# Minibinder variants against a MarR family regulator from Odoribacter

A glutamate that draws salt bridges from neighbouring turns of a binder helix is the most distinctive residue of this site. The target is a MarR family transcriptional regulator from Odoribacter, possibly a single domain of it, and the binder is an 81-residue minibinder. All structures and binding outcomes here are computed predictions, and none is measured.

Target sequence: MQNQIDTLRQLNYELIKNLGLFRQRAGLSFGQRHTLYHINAHQGLSIQELAELLQVDHSTMSRNVKKLMQADLVETFQDDADKRRKMIALSAVGRQVLDEATESINLTISNALQSLDEDEIENVITNLRKYSKALEGVR

Starting binder: MKPYVKALEKTAKAGLIPIFIAVAKVVMKELAEKNGGKKAEEVKAIYEHIKRLAKKADRDGDKEAAREALKAAKDLIAKYD

The predicted pose of the binder on its target:
């Protein structure tokens, strides 16, 4: 059991490194890319609602959004029902930058998968899905 | 292309150089696809020059290099759009 735990802990760190998760992609940090992704997926949420959804403190979310606004990647607008609530959405440029960042990580994964056959790819997917779900259950 | 020019201007002026490079890369890819062939290679080469200038500006805090990178990006759009 302990040897398996040590192995999985090491593999988790190696996956993060090899995927370059903390490396900038399309000029964006992981946090910024994650923020853009969820703004796109959850159009019309406020900064506070996005912070709660992503389980990130409000000040960190606000700093990420502020930088994205300075770059014209996101836009804000007020909620007609509650003028204190600022809603956010991707700009057209923000959508294209998000697509570029997504393509970058997809290329890394695609290149890695070229060294695996179809059965090996399916095994990776199946087992990673199980591992991820087990981790989610104890969170 | 006007939203891209605006984003390039804002990011260059605000010193958000990694994001400037990201926007410039999107511009490069769209112009290369639109033009094709030898012109696509010219677009890609100009983008690499823009990226080098922008990285110098970021590394050195060089405002002149940032202005040069912005001008080159706007010239790229004007020529190949």
């Amino acid at each position: 059991m302990q040897n398996q735990i040590d192995t999985l802990r090491q593999l988790n760190y190696e996956l993060i490194k090899n995927l370059g998760l903390f490396r900038q992609r399309a000029g964006l940090s992981f946090g910024q890319r994650h923020t853009l992704y969820h703004i796109n997926a959850h159009q019309g949420l406020s900064i506070q609602e996005l912070a709660e959804l992503l389980q990130v403190d409000h000040s960190t979310m606000s700093r990420n959004v502020k930088k994205l606004m300075q770059a014209d990647l996101v836009e804000t607008f007020q909620d007609d029902a509650d003028k204190r609530r600022k809603m956010i959405a991707l700009s057209a440029v923000g959508r294209q930058v998000l697509d570029e960042a997504t393509e970058s990580i997809n290329l890394t994964i695609s290149n890695a998968l070229q060294s695996l056959d179809e059965d090996e790819i399916e095994n990776v997917i199946t087992n990673l899905r199980k591992y991820s779900k087990a981790l989610e259950g104890v969170r | 292309m006007k939203p891209y020019v605006k984003a390039l201007e804002k990011t260059a002026k605000a010193g958000l150089i990694p994001i400037f490079i990201a926007v410039a890369k999107v511009v490069m890819k769209e112009l290369a696809e639109k033009n094709g062939g030898k012109k696509a290679e010219e677009v890609k080469a100009i983008y690499e020059h823009i990226k080098r200038l922008a990285k110098k500006a970021d590394r050195d805090g060089d405002k002149e290099a940032a202005r040069e990178a912005l001008k080159a990006a706007k010239d790229l759009i004007a020529k190949y759009d």

The glutamate is target Glu100, paired with Lys25 and Lys29 on binder helix 2. That helix also sets Ile19 against target Ala71 and Leu73, while helix 1 offers Lys6 and Lys10 to target Asp72. Each round edits the parent sequence, meaning the best binder so far, and is compared with it.

## Round 1: K29E

The predicted effect of K29E is neutral. Binder Lys29 forms salt bridges with target Glu100 and Glu103, whereas glutamate puts a like charge near Glu100, and binder Tyr4 and Val26 lose some packing. The contacts do not explain why this is tolerated. Lys29 stays.

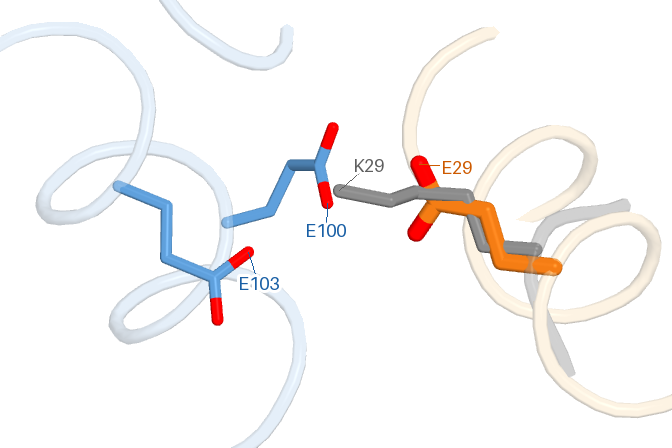
K29E near target Glu100 and Glu103, with the old side chain in gray, the new one in orange and target residues in blue. The close-ups each come from a single predicted structure, whose polar contacts are dashed; some don't hold up in repeat predictions, and the text doesn't count them.

## Round 2: A7M

A7M has a strongly negative predicted effect. On binder helix 1, Ala7 only grazes target Ala71, Asp72 and Val93, and with methionine the complex cannot be modelled reliably. The gap probably has room for only a small side chain.

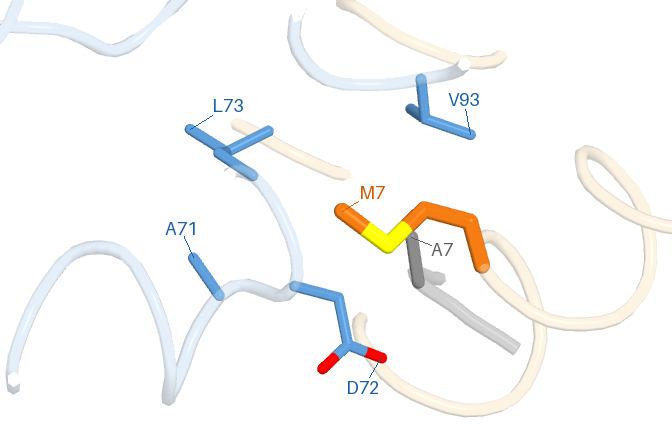
A7M with target Ala71, Asp72, Leu73 and Val93.

## Round 3: K10R and L16F

Together, K10R and L16F are predicted to be neutral and are not kept. Binder Arg10 still rests on target Asp72 but trades the lysine's salt bridge for a hydrogen bond to the Gln70 backbone. In the binder's loop, Phe16 covers target Lys67 and Gln70 as leucine does. Binder Val26 loses contact with target Glu100, but the exchanges seem roughly even.

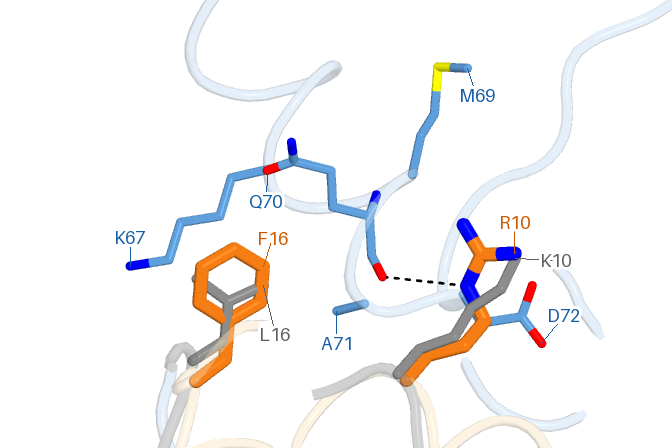
K10R and L16F with target Lys67, Gln70 and Asp72.

## Round 4: L16R and A22D

For L16R with A22D, the predicted effect is strongly negative. Binder Leu16 lies against target Lys67 and Gln70, and Ala22, on binder helix 2, against target Ala26. The variant has no dependable placement. Arginine might repel the target lysine, or aspartate might be costly to bury, but the pair does not separate these possibilities.

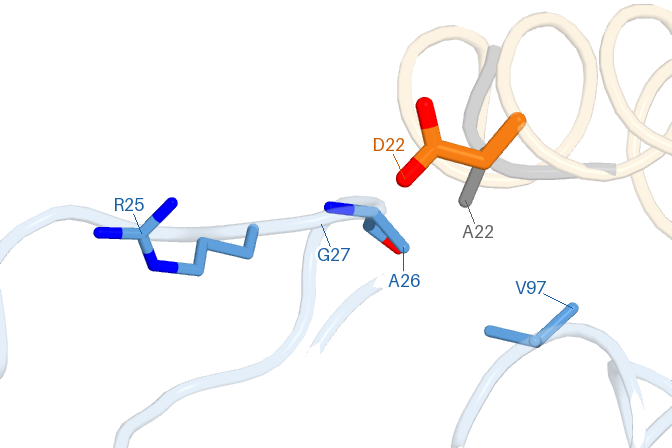
A22D with target Arg25, Ala26, Gly27 and Val97.

## Round 5: P3L

P3L leaves predicted binding essentially unchanged. Pro3, early in binder helix 1, brushes target Val93, and leucine brushes Ala92 as well. The position appears too peripheral for extra hydrophobic surface to matter, and proline stays.

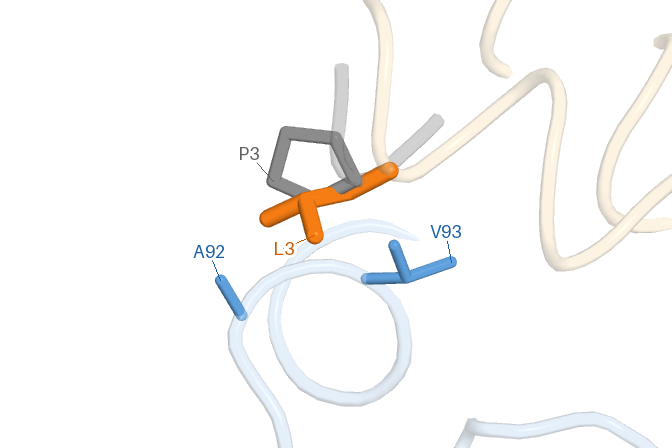
P3L with target Ala92 and Val93.

## Round 6: V26T

The prediction for V26T is negative. Val26, on binder helix 2, sits against target Gln96, Val97 and Glu100, while the threonine variant's position on the target is uncertain. Threonine keeps valine's shape but swaps a methyl for a hydroxyl, which suggests that nonpolar character matters here.

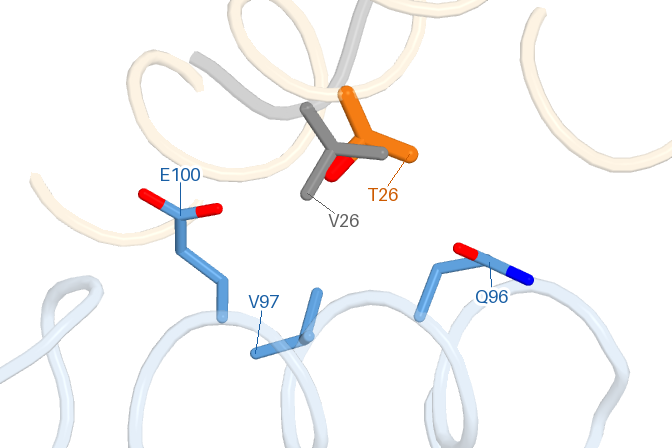
V26T with target Gln96, Val97 and Glu100.

## Round 7: H49K

H49K comes out neutral in the prediction and is not carried forward. Neither histidine nor lysine makes a lasting target contact from this position on binder helix 3, which fits the lack of change.

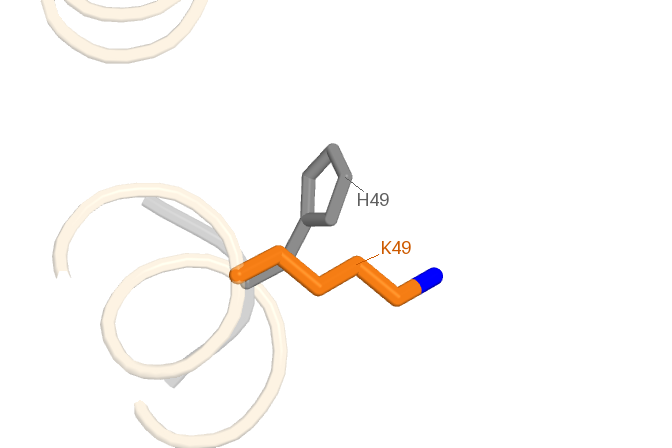
H49K, with no target residue near enough to draw.

## Round 8: K10Y

With K10Y, the predicted effect is negative. Binder Lys10 both leans on target Asp72 and forms a salt bridge with it, and the tyrosine variant yields no trustworthy bound structure. A rigid, uncharged ring is probably a poor substitute for a flexible cation beside this carboxylate.

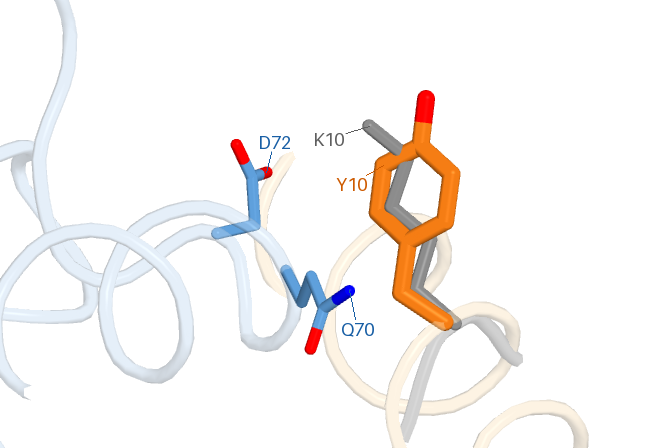
K10Y with target Gln70 and Asp72.

## Round 9: K10L and I19G

K10L and I19G together have a strongly negative predicted effect. Leucine removes the charge facing target Asp72, while glycine removes the side chain covering target Ala71 and Leu73 and may loosen binder helix 2. No reliable complex emerges, and either edit could be responsible.

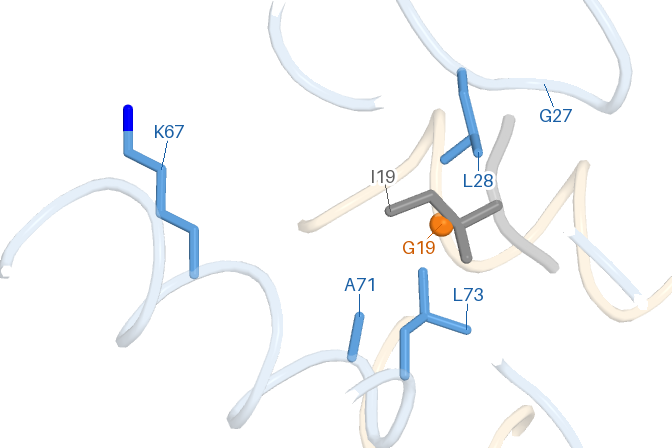
I19G with target Leu28, Ala71 and Leu73.

## Round 10: A14H

The predicted effect of A14H is positive. Ala14, on binder helix 1, has no persistent target contact, whereas histidine reaches target Gln70 and lies against it. This added surface seems to outweigh the packing lost between binder Tyr4 and target Gln96, and between binder Val26 and target Val97. A14H enters the parent sequence.

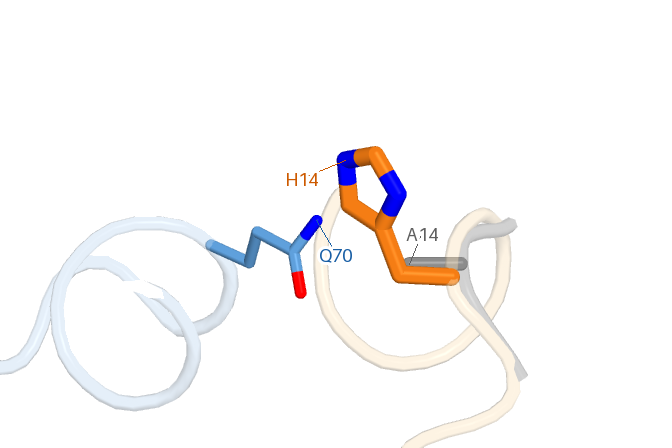
A14H with target Gln70.

## Round 11: V26N

V26N gives a negative predicted effect. In the new parent sequence, Val26 rests on target Gln96. Asparagine instead hydrogen-bonds to target Glu100, which loses its salt bridge with binder Lys29. As with threonine, a polar group appears to serve less well than valine's nonpolar surface, even when it finds a partner.

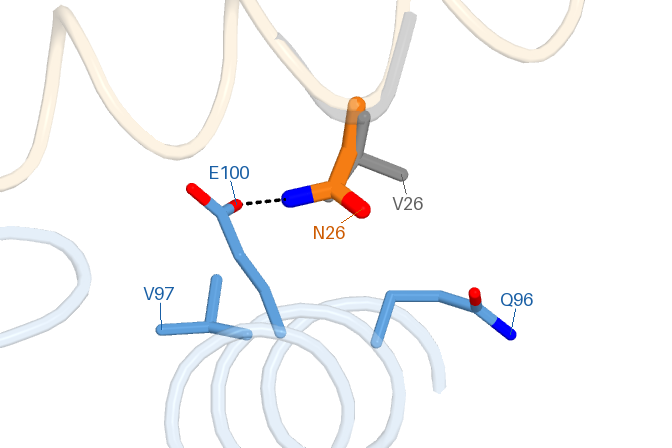
V26N with target Gln96, Val97 and Glu100.

## Round 12: K10I and I19F

Combining K10I with I19F is negative for predicted binding. Binder Ile10 touches target Ala71 and Asp72 but cannot keep the salt bridge. Binder Phe19 retains isoleucine's current contacts with target Leu28 and Ala71 and adds Gln32, Lys67, Leu68 and Leu73.

Elsewhere, binder Ala22 and Val26 gain contact with target Val97, while binder Lys6, Ala7 and Pro18 lose packing. The lost charge, or a shift forced by the larger ring, may outweigh the broader contact.

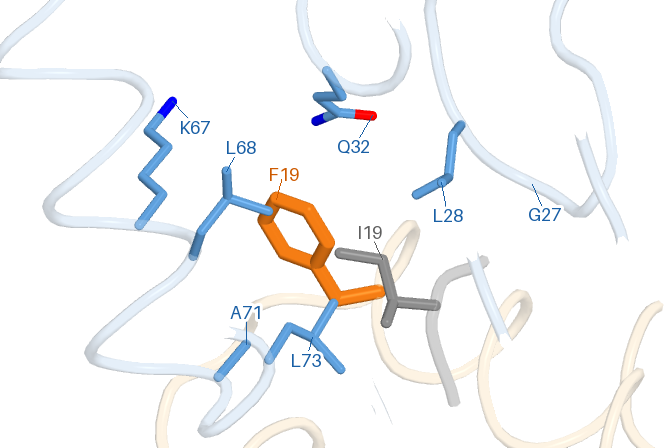
I19F with target Leu28, Gln32, Lys67, Leu68, Ala71 and Leu73.

## Round 13: L16K

L16K has no appreciable predicted effect. Binder Leu16 now lies against target Gln70 and Ala71, while lysine only skims Lys67 and Gln70. A new hydrogen bond from binder Lys10 to the backbone of target Met69 may offset the lost packing. The parent sequence is unchanged.

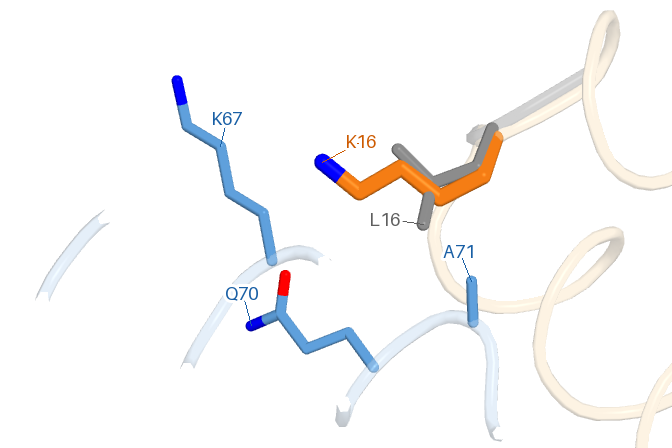
L16K with target Lys67, Gln70 and Ala71.

## Round 14: A22K

For A22K, the predicted effect is strongly negative. Binder Ala22 fits against target Ala26, and with lysine there is no convincing bound arrangement. Although target Glu100 is nearby, a long charged side chain probably cannot be housed where the chains approach so closely.

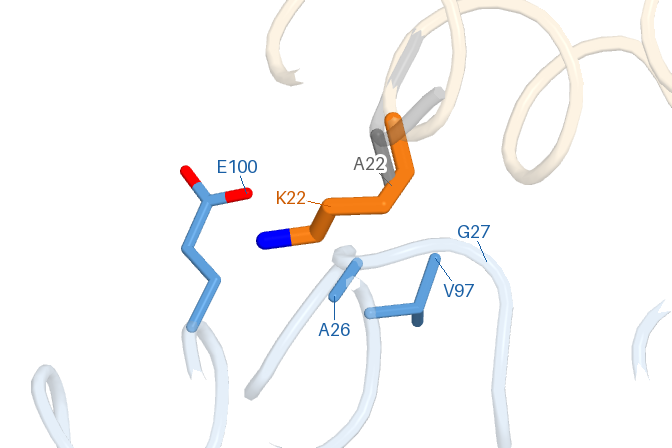
A22K with target Ala26, Gly27, Val97 and Glu100.

## Round 15: Y4R and E30D

The prediction for Y4R with E30D is strongly negative. Tyr4, on binder helix 1, covers target Val93, while Glu30, on binder helix 2, only grazes target Gln96. The variant cannot be placed with confidence. Losing the ring over a hydrophobic residue is the likelier cause, though neither edit is tested alone.

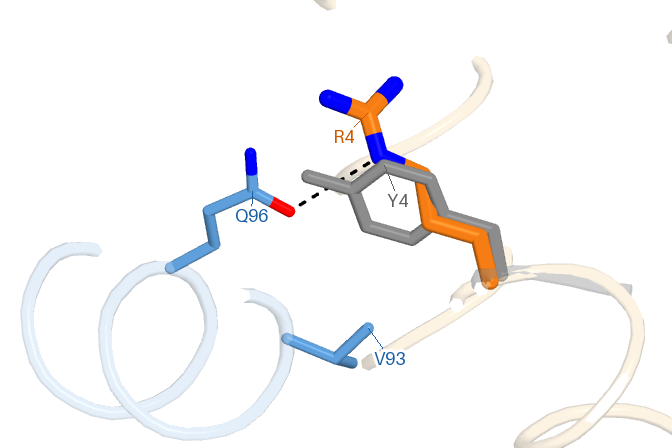
Y4R with target Val93 and Gln96.

## Round 16: Y4F and V26T

Y4F paired with V26T has a negative predicted effect. Binder Phe4 keeps tyrosine's contact with target Val93 and adds Gln96, and binder Thr26 meets target Gln96 as valine does. These contacts do not explain the decline, but the result of V26T alone in round 6 makes threonine the main suspect.

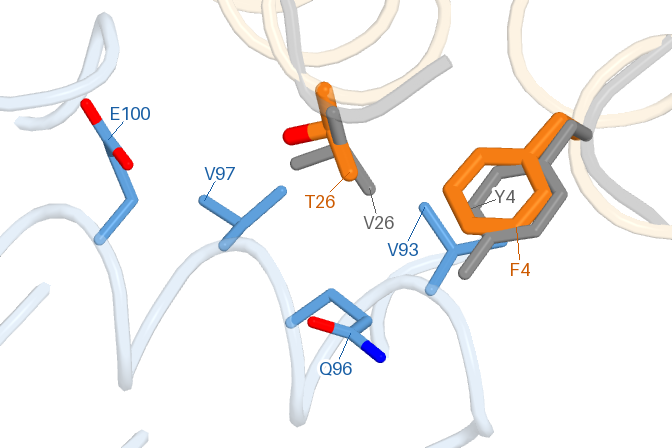
Y4F and V26T with target Val93, Gln96, Val97 and Glu100.

## Round 17: L16Q

L16Q has a positive predicted effect. Where leucine simply rests on target Gln70 and Ala71, glutamine stays against Ala71 and hydrogen-bonds to the backbones of target Lys67 and Ala71. Its amide can both donate and accept hydrogen bonds, which plausibly suits this backbone better than the phenylalanine or lysine tried earlier. L16Q joins A14H in the parent sequence.

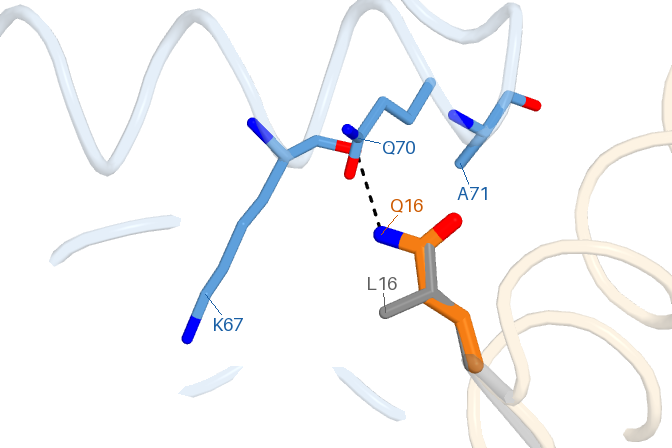
L16Q with target Lys67, Gln70 and Ala71.

## Round 18: K6R and A22T

With K6R and A22T together, the predicted effect is positive, and both are kept. In the parent sequence, Lys6 now only leans on target Asp72, whereas arginine forms a salt bridge with it. Binder Thr22 keeps alanine's contact with target Ala26, hydrogen-bonds to that residue's backbone and reaches target Val97 and Glu100. Binder Val26 also regains contact with target Glu100. Threonine seems compact enough to fit where lysine does not, but the gain cannot be assigned to either edit alone.

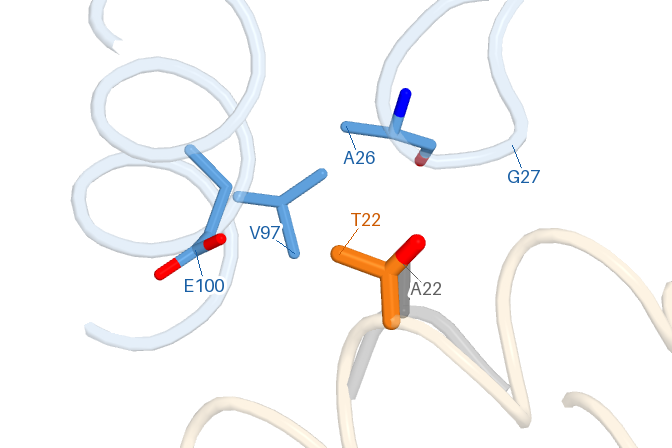
A22T with target Ala26, Gly27, Val97 and Glu100.

## The best design

The best design overall carries K6R, A14H, L16Q and A22T, and their combined predicted effect relative to the start is strongly positive.

Final binder: MKPYVRALEKTAKHGQIPIFITVAKVVMKELAEKNGGKKAEEVKAIYEHIKRLAKKADRDGDKEAAREALKAAKDLIAKYD

Its interface is modelled with confidence and is formed by binder helices 1 and 2 and the loop between them.

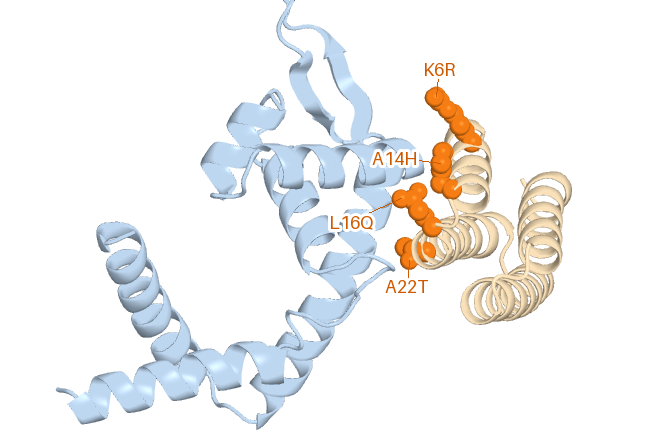
The whole final complex, with the target in pale blue, the binder in pale orange and the side chains changed by K6R, A14H, L16Q and A22T as orange spheres.

## What this target wants from a binder

The predictions favor a closely fitted nonpolar centre. Binder Ile19 meets target Leu28, Ala71 and Leu73, binder Tyr4, Ala7 and Val23 gather around target Val93, and binder Val26 lies against target Gln96 and Glu100. Binder positions 7 and 22 appear to need compact side chains: alanine at 7, and alanine or threonine at 22.

Around that centre, they favor polar side chains that reach the target's backbone, as binder His14, Gln16 and Thr22 do in the final model. Lysine or arginine at binder positions 6 and 10 complements target Asp72. Binder Lys25 and Lys29 pair with target Glu100, although position 29 tolerates charge reversal, so a prominent salt bridge need not be essential. The edits at binder positions 3 and 49 make little difference.

The predictions disfavor methionine at binder position 7, lysine at 22, tyrosine at 10 and polar replacements for Val26. On the less certain evidence of paired edits, they also argue against aliphatic residues at 10, aspartate at 22, arginine at 4, and either glycine or phenylalanine in place of Ile19.